Designing a nanobody against a DUF3343 protein

How does a protein loop grip a surface where a helix meets the edge of a strand? This site on a DUF3343 domain-containing protein from Eubacteriales mixes greasy side chains, which favor burial, with backbone groups and charges that need new partners if water is displaced.

The target sequence is: MEKFMFIAFRSREHTVKFFEEMRSRGIVGTVINTPREAEAGCGLSVRFSPRQKNAVLSILERHGFSSFIGVFEATATDGKRFVRPA

The starting nanobody is: EVKLVESGGGLVQPGGSLRLSCAASGSLIQFLRMGWYRQTPGKQRDLVADISILGSTNYGDSVKGRFTISRDNTKNTVYLQMNSLKPEDTAVYYCYGRQGNSQRYWGQGTQVTVSS

A model of the two together, with the target as the first chain:
């Protein structure tokens, strides 16, 4: 079983900017293609560990990214992946 | 298209309680802030309570200590527990959601009436 979180934006530019802000604060993350299961359209998201959820959300509240879609949790079990709002 | 659907309004006696719910449907979009405003005829909408995606709350002065707001991010739902209701709480209560800096969403409103 594998579990991770990701934050999705409509704008690729906003995803990159968010990733850079995370890096500047020492928050580990990876830019990924937005999982289809989120039904958030084509785009980029930033993947991160669930333990960093509050730090990631704090960036979001402070800076107010206008293309923000949502924060999700992905769980992979037996070759299937489930995505839920978190 | 995101829709906000309110429930829980009604008629109650002074001192009573009601619980309002508001669920976001139609997409997985989440709101940075969700909450409730209320409006009496001829007046502006006033903040009742709102809550951030991190759980930080604001309350209008007239409802502090009597109303409690909460949210469940996994269900995109916000709740308002209203205790010790007074006649001056009578109003149409509107669910509200804010996504980012530019898009604001409003429910259609639910009537709360506090009368003996």
């Amino acid at each position: 079983m594998e579990k991770f979180m990701f934050i999705a934006f409509r704008s690729r530019e906003h995803t990159v900017k968010f990733f850079e802000e995370m890096r500047s604060r020492g928050i580990v993350g990876t830019v990924i293609n937005t999982p289809r299961e989120a039904e958030a359209g084509c785009g980029l998201s930033v993947r991160f560990s669930p333990r960093q959820k509050n730090a990631v959300l704090s960036i979001l509240e402070r800076h107010g990214f206008s293309s923000f879609i949502g924060v999700f949790e992905a769980t992979a079990t037996d070759g299937k992946r489930f995505v839920r709002p978190a | 298209e995101v829709k906000l659907v309110e429930s829980g309004g009604g008629l109650v006696q002074p001192g009573g309680s009601l619980r309002l719910s508001c669920a976001a449907s139609g997409s997985l979009i989440q709101f940075l802030r969700m909450g409730w405003y209320r409006q009496t005829p001829g007046k502006q909408r006033d903040l009742v309570a709102d809550i951030s995606i991190l759980g930080s709350t604001n309350y209008g002065d007239s409802v502090k200590g009597r109303f409690t707001i909460s949210r469940d991010n996994t269900k995109n739902t916000v709740y308002l527990q209203m205790n010790s209701l007074k006649p001056e709480d009578t109003a149409v209560y509107y669910c509200y959601g804010r996504q980012g800096n530019s898009q604001r969403y409003w429910g259609q409103g639910t009537q709360v009436t506090v009368s003996s």

Numbering runs sequentially along each chain, not by an antibody scheme. The structures and binding effects here may be plausible, but all are computed rather than measured.

At the start, the binder's CDR1 loop lies along the target strand around I69, CDR2 meets the helix carrying L57 and E61, and CDR3 reaches the loop between them. Each candidate edits the incumbent, the best design so far, and is compared with it.

The first candidate is L54F/N101K, and predicted affinity decreases. Binder L54 in CDR2 had rested on the target helix, while N101 in CDR3 hydrogen-bonded to the backbone of target G64. A rigid ring and a long cation may fit poorly, but the variant has no reliable modelled placement.

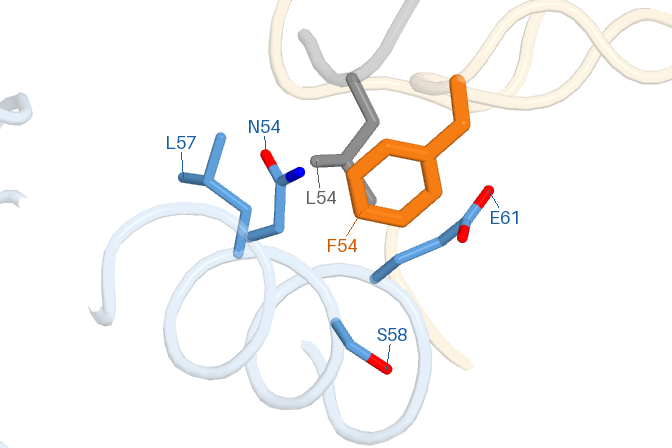
L54F beside target N54, L57, S58 and E61, with the old side chain gray, the new one orange and target residues blue. Here and below, any dashes link polar atoms that lie close in one sampled model; the description keeps to bonds found in a majority of the models.

With L32V/Q99E, predicted affinity also decreases. Binder L32 in CDR1 had covered target L60 and F68, and Q99 in CDR3 hydrogen-bonded to the F68 backbone. Valine has less reach and glutamate lacks glutamine's donor group, though the uncertain pose leaves both explanations tentative.

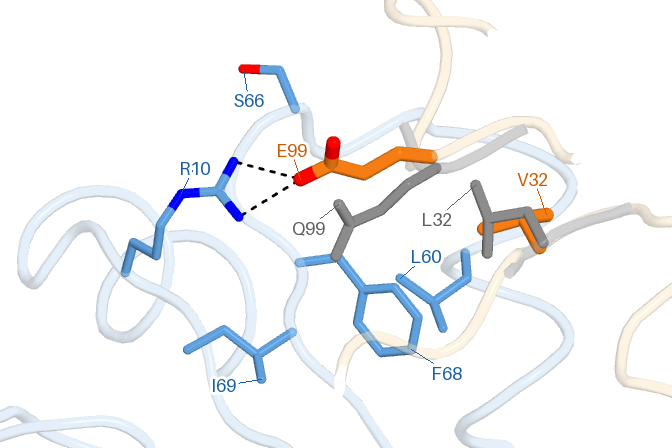
Q99E and L32V near target R10, L60, S66, F68 and I69.

R33D/L54M decreases predicted affinity. Binder R33 in CDR1 had only grazed target E61, but aspartate could put like charges together, while methionine replaces the leucine on the helix with a floppier chain. Again, no dependable pose emerges.

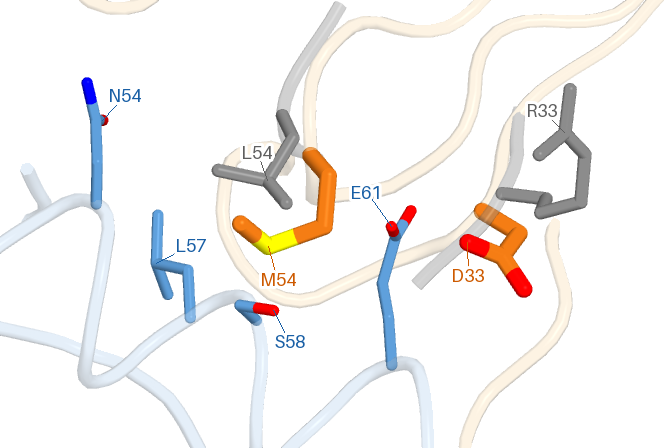
L54M and R33D, laid onto the earlier design's pose, near target N54, L57, S58 and E61.

Next comes I29F/G100R, for which predicted affinity decreases. Binder I29 in CDR1 had skimmed target I69, and G100 in CDR3 had skimmed target F65 and S66. Both replacements add bulk and could crowd the site, but the placement is too uncertain to tell.

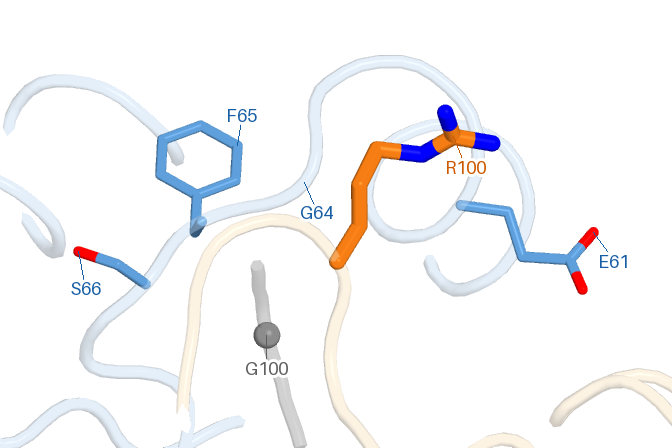
G100R, laid onto the earlier design's pose, near target E61, G64, F65 and S66.

For L32I/N101D, predicted affinity increases. Binder I32 covers target L60 and F68 just as leucine did, while D101 loses the hydrogen bond to target G64 and only brushes it. These contacts do not explain the gain. Both edits carry forward in the new incumbent.

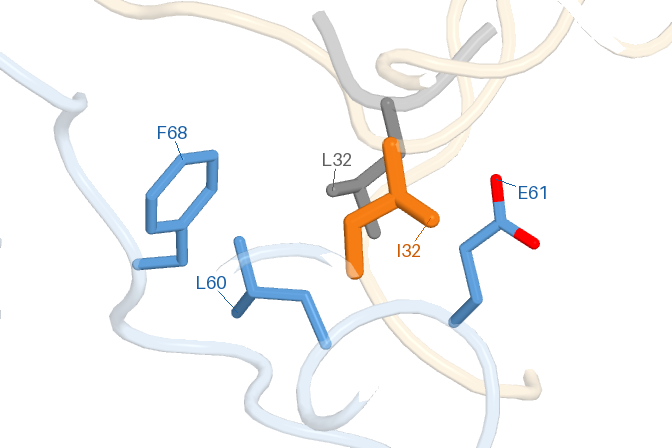
L32I beside target L60, E61 and F68.

L28V/I29V increases predicted affinity by a large margin. In CDR1, position 28 gives up target A38 and F72. V29, however, adds F72 and P85 to its contact with target I69 and forms a backbone-to-backbone hydrogen bond with I69. The backbone of binder S27 now bonds to target R10, and Q99 gains contact with target S66. The smaller side chains plausibly let the loop settle against the strand. This becomes the incumbent.

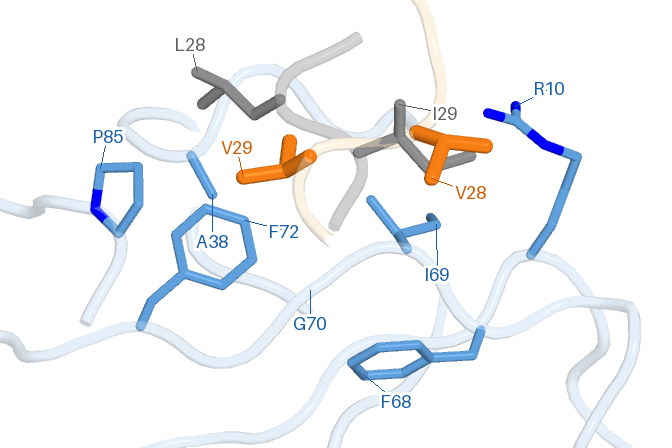
I29V and L28V near target R10, A38, F68, I69, G70, F72 and P85.

Predicted affinity decreases sharply with V29I/Q99D. Isoleucine keeps valine's hydrophobic partners, but binder positions 29 and 30 both lose their backbone bonds to target I69. The short D99 lets go of target S66 and F68. A new salt bridge from binder D101 to target R10 apparently cannot compensate.

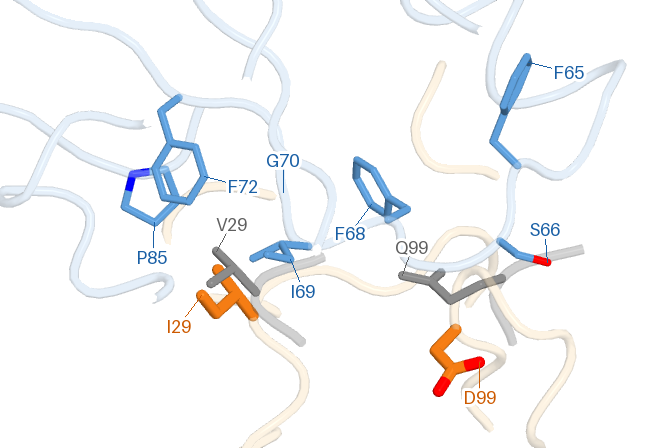
V29I and Q99D near target F65, S66, F68, I69, G70, F72 and P85.

V29L/S56N brings a decrease in predicted affinity. Binder N56 in CDR2 hydrogen-bonds to target E61, where serine had no lasting contact. L29 still touches target I69 but loses the backbone bond, along with F72 and P85. Leucine branches farther from the backbone than valine, which may suit this spot less well.

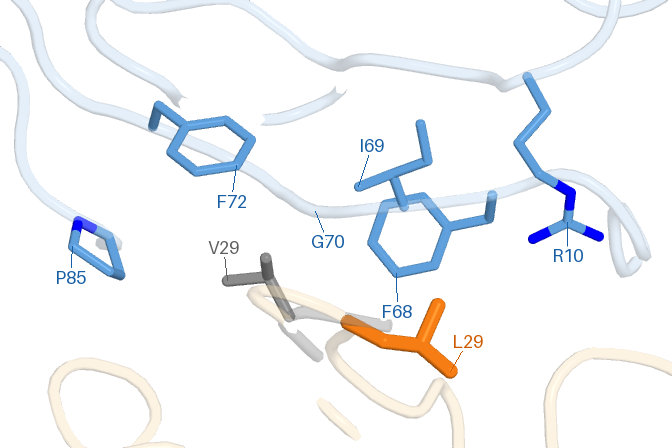
V29L near target R10, F68, I69, G70, F72 and P85.

The candidate V29K/I53W shows a large decrease in predicted affinity. Lysine brings charge where valine met hydrophobic residues, and tryptophan greatly enlarges CDR2's I53, which had nestled against target L57 and F68. Either could disrupt the fit, and the pose is unresolved.

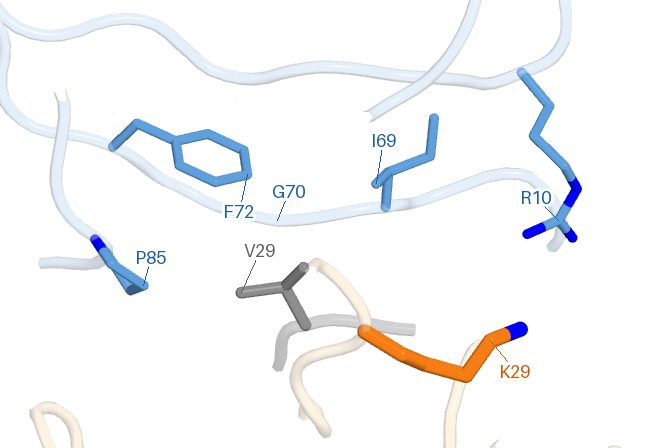
V29K near target R10, I69, G70, F72 and P85.

With L54H/S102L, predicted affinity decreases steeply. Histidine hydrogen-bonds to the backbone of target N54 but loses leucine's contact with E61. In CDR3, L102 finds no steady partner where serine had grazed target S66. Binder V29 also releases target I69, suggesting that the disturbance spreads to CDR1.

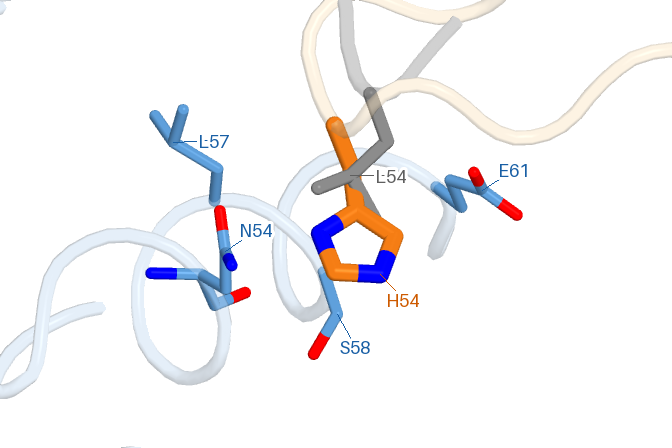
L54H beside target N54, L57, S58 and E61.

V29L/Q99T decreases predicted affinity substantially. L29 again retains only side-chain contact with target I69, and threonine, perhaps too short, loses glutamine's hold on target S66 and F68. Binder V28 picks up target E39 and A40, seemingly a poor exchange.

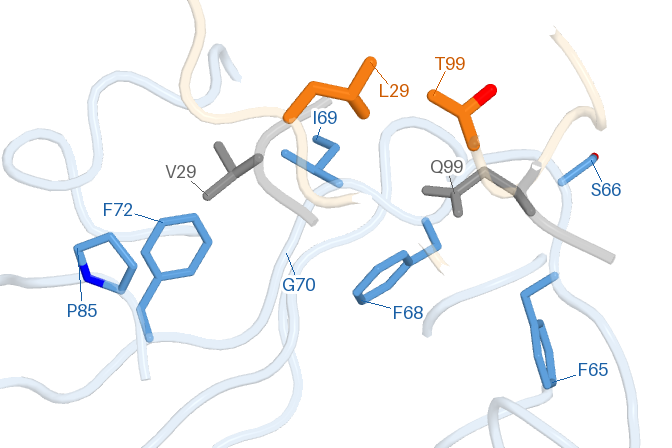
V29L and Q99T near target F65, S66, F68, I69, G70, F72 and P85.

For S27V/V29N, the decrease in predicted affinity is large. Binder position 27 loses its backbone bond to target R10. N29 bonds to R10 instead, abandoning target I69, F72 and P85. A polar amide is probably a poor substitute for valine on that greasy patch.

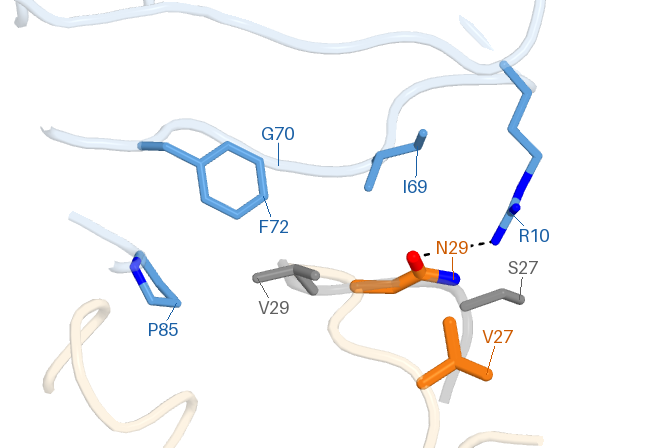
V29N and S27V near target R10, I69, G70, F72 and P85.

Predicted affinity decreases for L54S/Q99D. Serine keeps target L57 and hydrogen-bonds to E61, but covers less of the helix than leucine. D99 disengages, and although binder D101 again forms a salt bridge with target R10, CDR1 loses its backbone pairing with target I69.

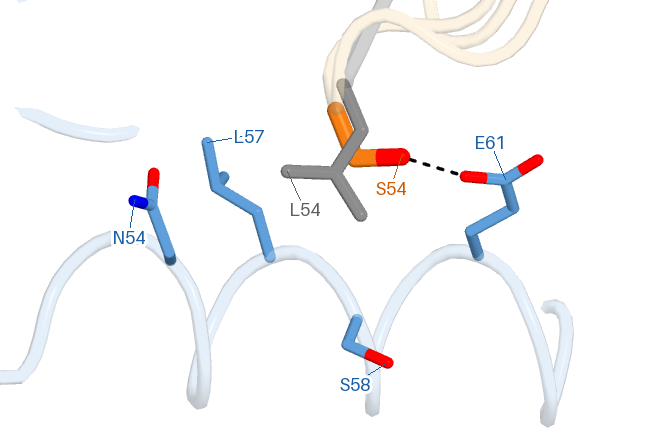
L54S beside target N54, L57, S58 and E61.

I32M/Q99D produces a large decrease in predicted affinity. Methionine preserves isoleucine's contacts with target L60 and F68, while D99 again has no steady partner. The backbone pairing with target I69 disappears in all three Q99D candidates, hinting that glutamine helps hold CDR1 in place.

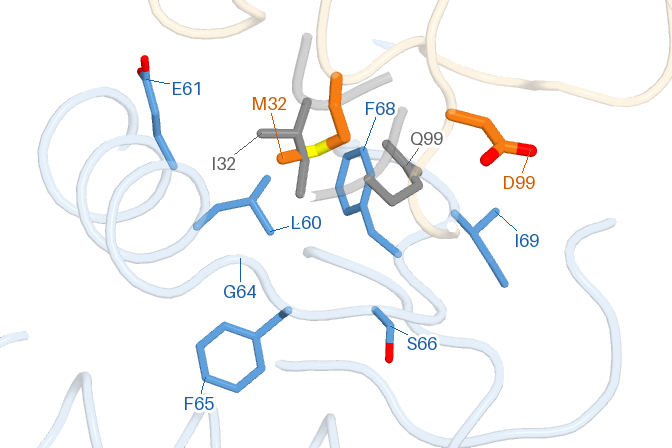
I32M and Q99D near target L60, E61, G64, F65, S66, F68 and I69.

With S27R/I53R, predicted affinity decreases greatly. Binder R27 loses the bond to target R10, possibly through charge repulsion. R53 keeps target L57 and reaches the A86 backbone but gives up F68, while binder V29 loses target I69 and F72.

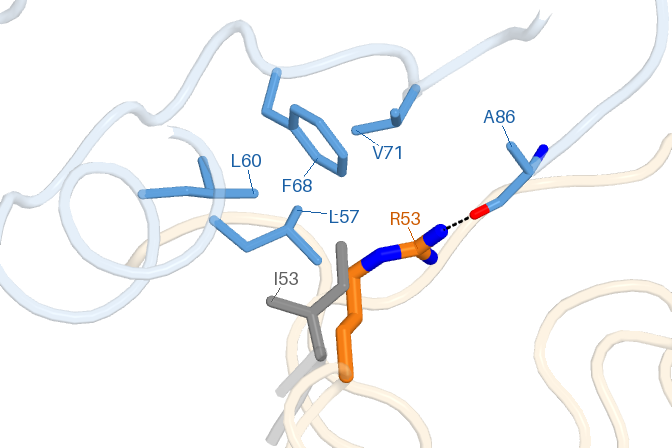
I53R near target L57, L60, F68, V71 and A86.

Q30W/S52Y sharply decreases predicted affinity. Binder Q30 in CDR1 had lain against target F68 and G70 and bonded to the backbones of I69 and V71, while S52 in CDR2 bonded to target E61. Large aromatics may not fit these polar roles, though no trustworthy pose shows what happens.

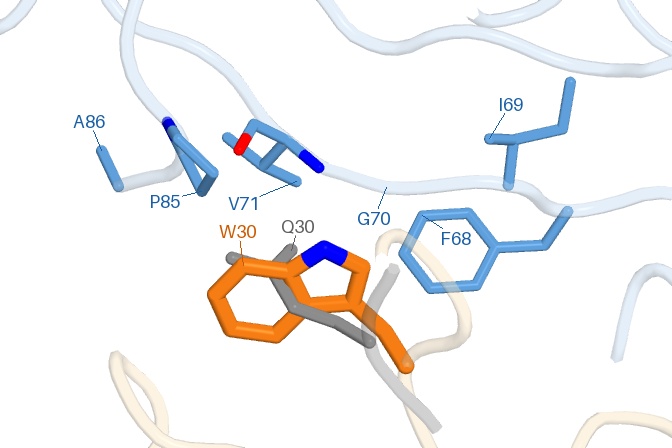
Q30W near target F68, I69, G70, V71, P85 and A86.

For L54H/Q99F, predicted affinity decreases by a wide margin. This time histidine hydrogen-bonds to target E61 and loses target N54. Phenylalanine's ring cannot make glutamine's bond to the target F68 backbone and merely brushes S66. Binder V29 once more leaves target I69.

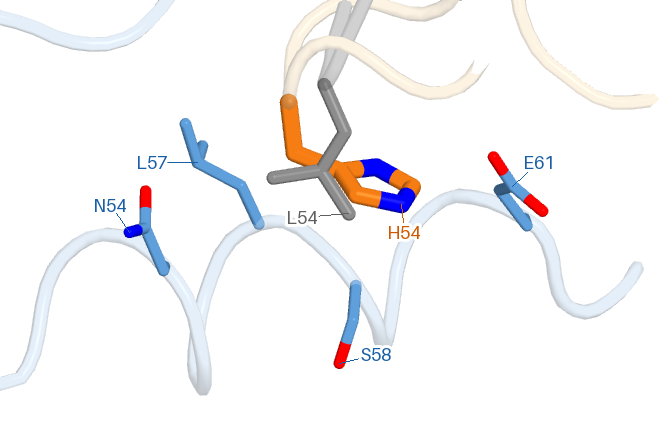
L54H beside target N54, L57, S58 and E61.

The best design overall carries L28V/I29V/L32I/N101D. Its modelled interface is confident, and its predicted affinity is far higher than that of the start.

Its sequence is: EVKLVESGGGLVQPGGSLRLSCAASGSVVQFIRMGWYRQTPGKQRDLVADISILGSTNYGDSVKGRFTISRDNTKNTVYLQMNSLKPEDTAVYYCYGRQGDSQRYWGQGTQVTVSS

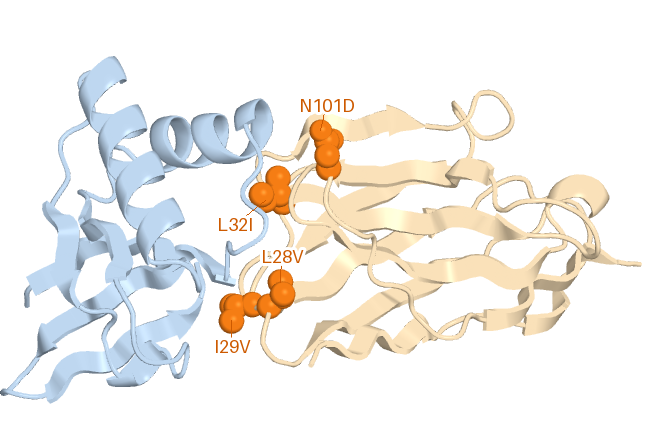
The final complex, with the target pale blue, the binder pale orange and side chains that differ from the start as orange spheres.

Because edits came in pairs, no single residue's contribution is isolated, but the predictions favor a consistent arrangement. CDR1 should lie close to the target strand, with binder positions 29 and 30 pairing with the I69 backbone and S27 bonding to target R10. Small, branched valines suit positions 28 and 29, the latter covering target I69, F72 and P85. Glutamines at binder positions 30 and 99 supply the reach and hydrogen bonding for the backbones of target V71 and F68.

Along the helix, the predictions favor aliphatic side chains: binder I32 against target L60 and F68, I53 against L57 and F68, and L54 across the helix face, with a small hydroxyl at position 52 for target E61. They disfavor bulky aromatics or long cations at these contacts, larger or polar residues at 29, and replacing Q99. Above all, they argue against trading CDR1's backbone pairing for a new hydrogen bond or salt bridge elsewhere.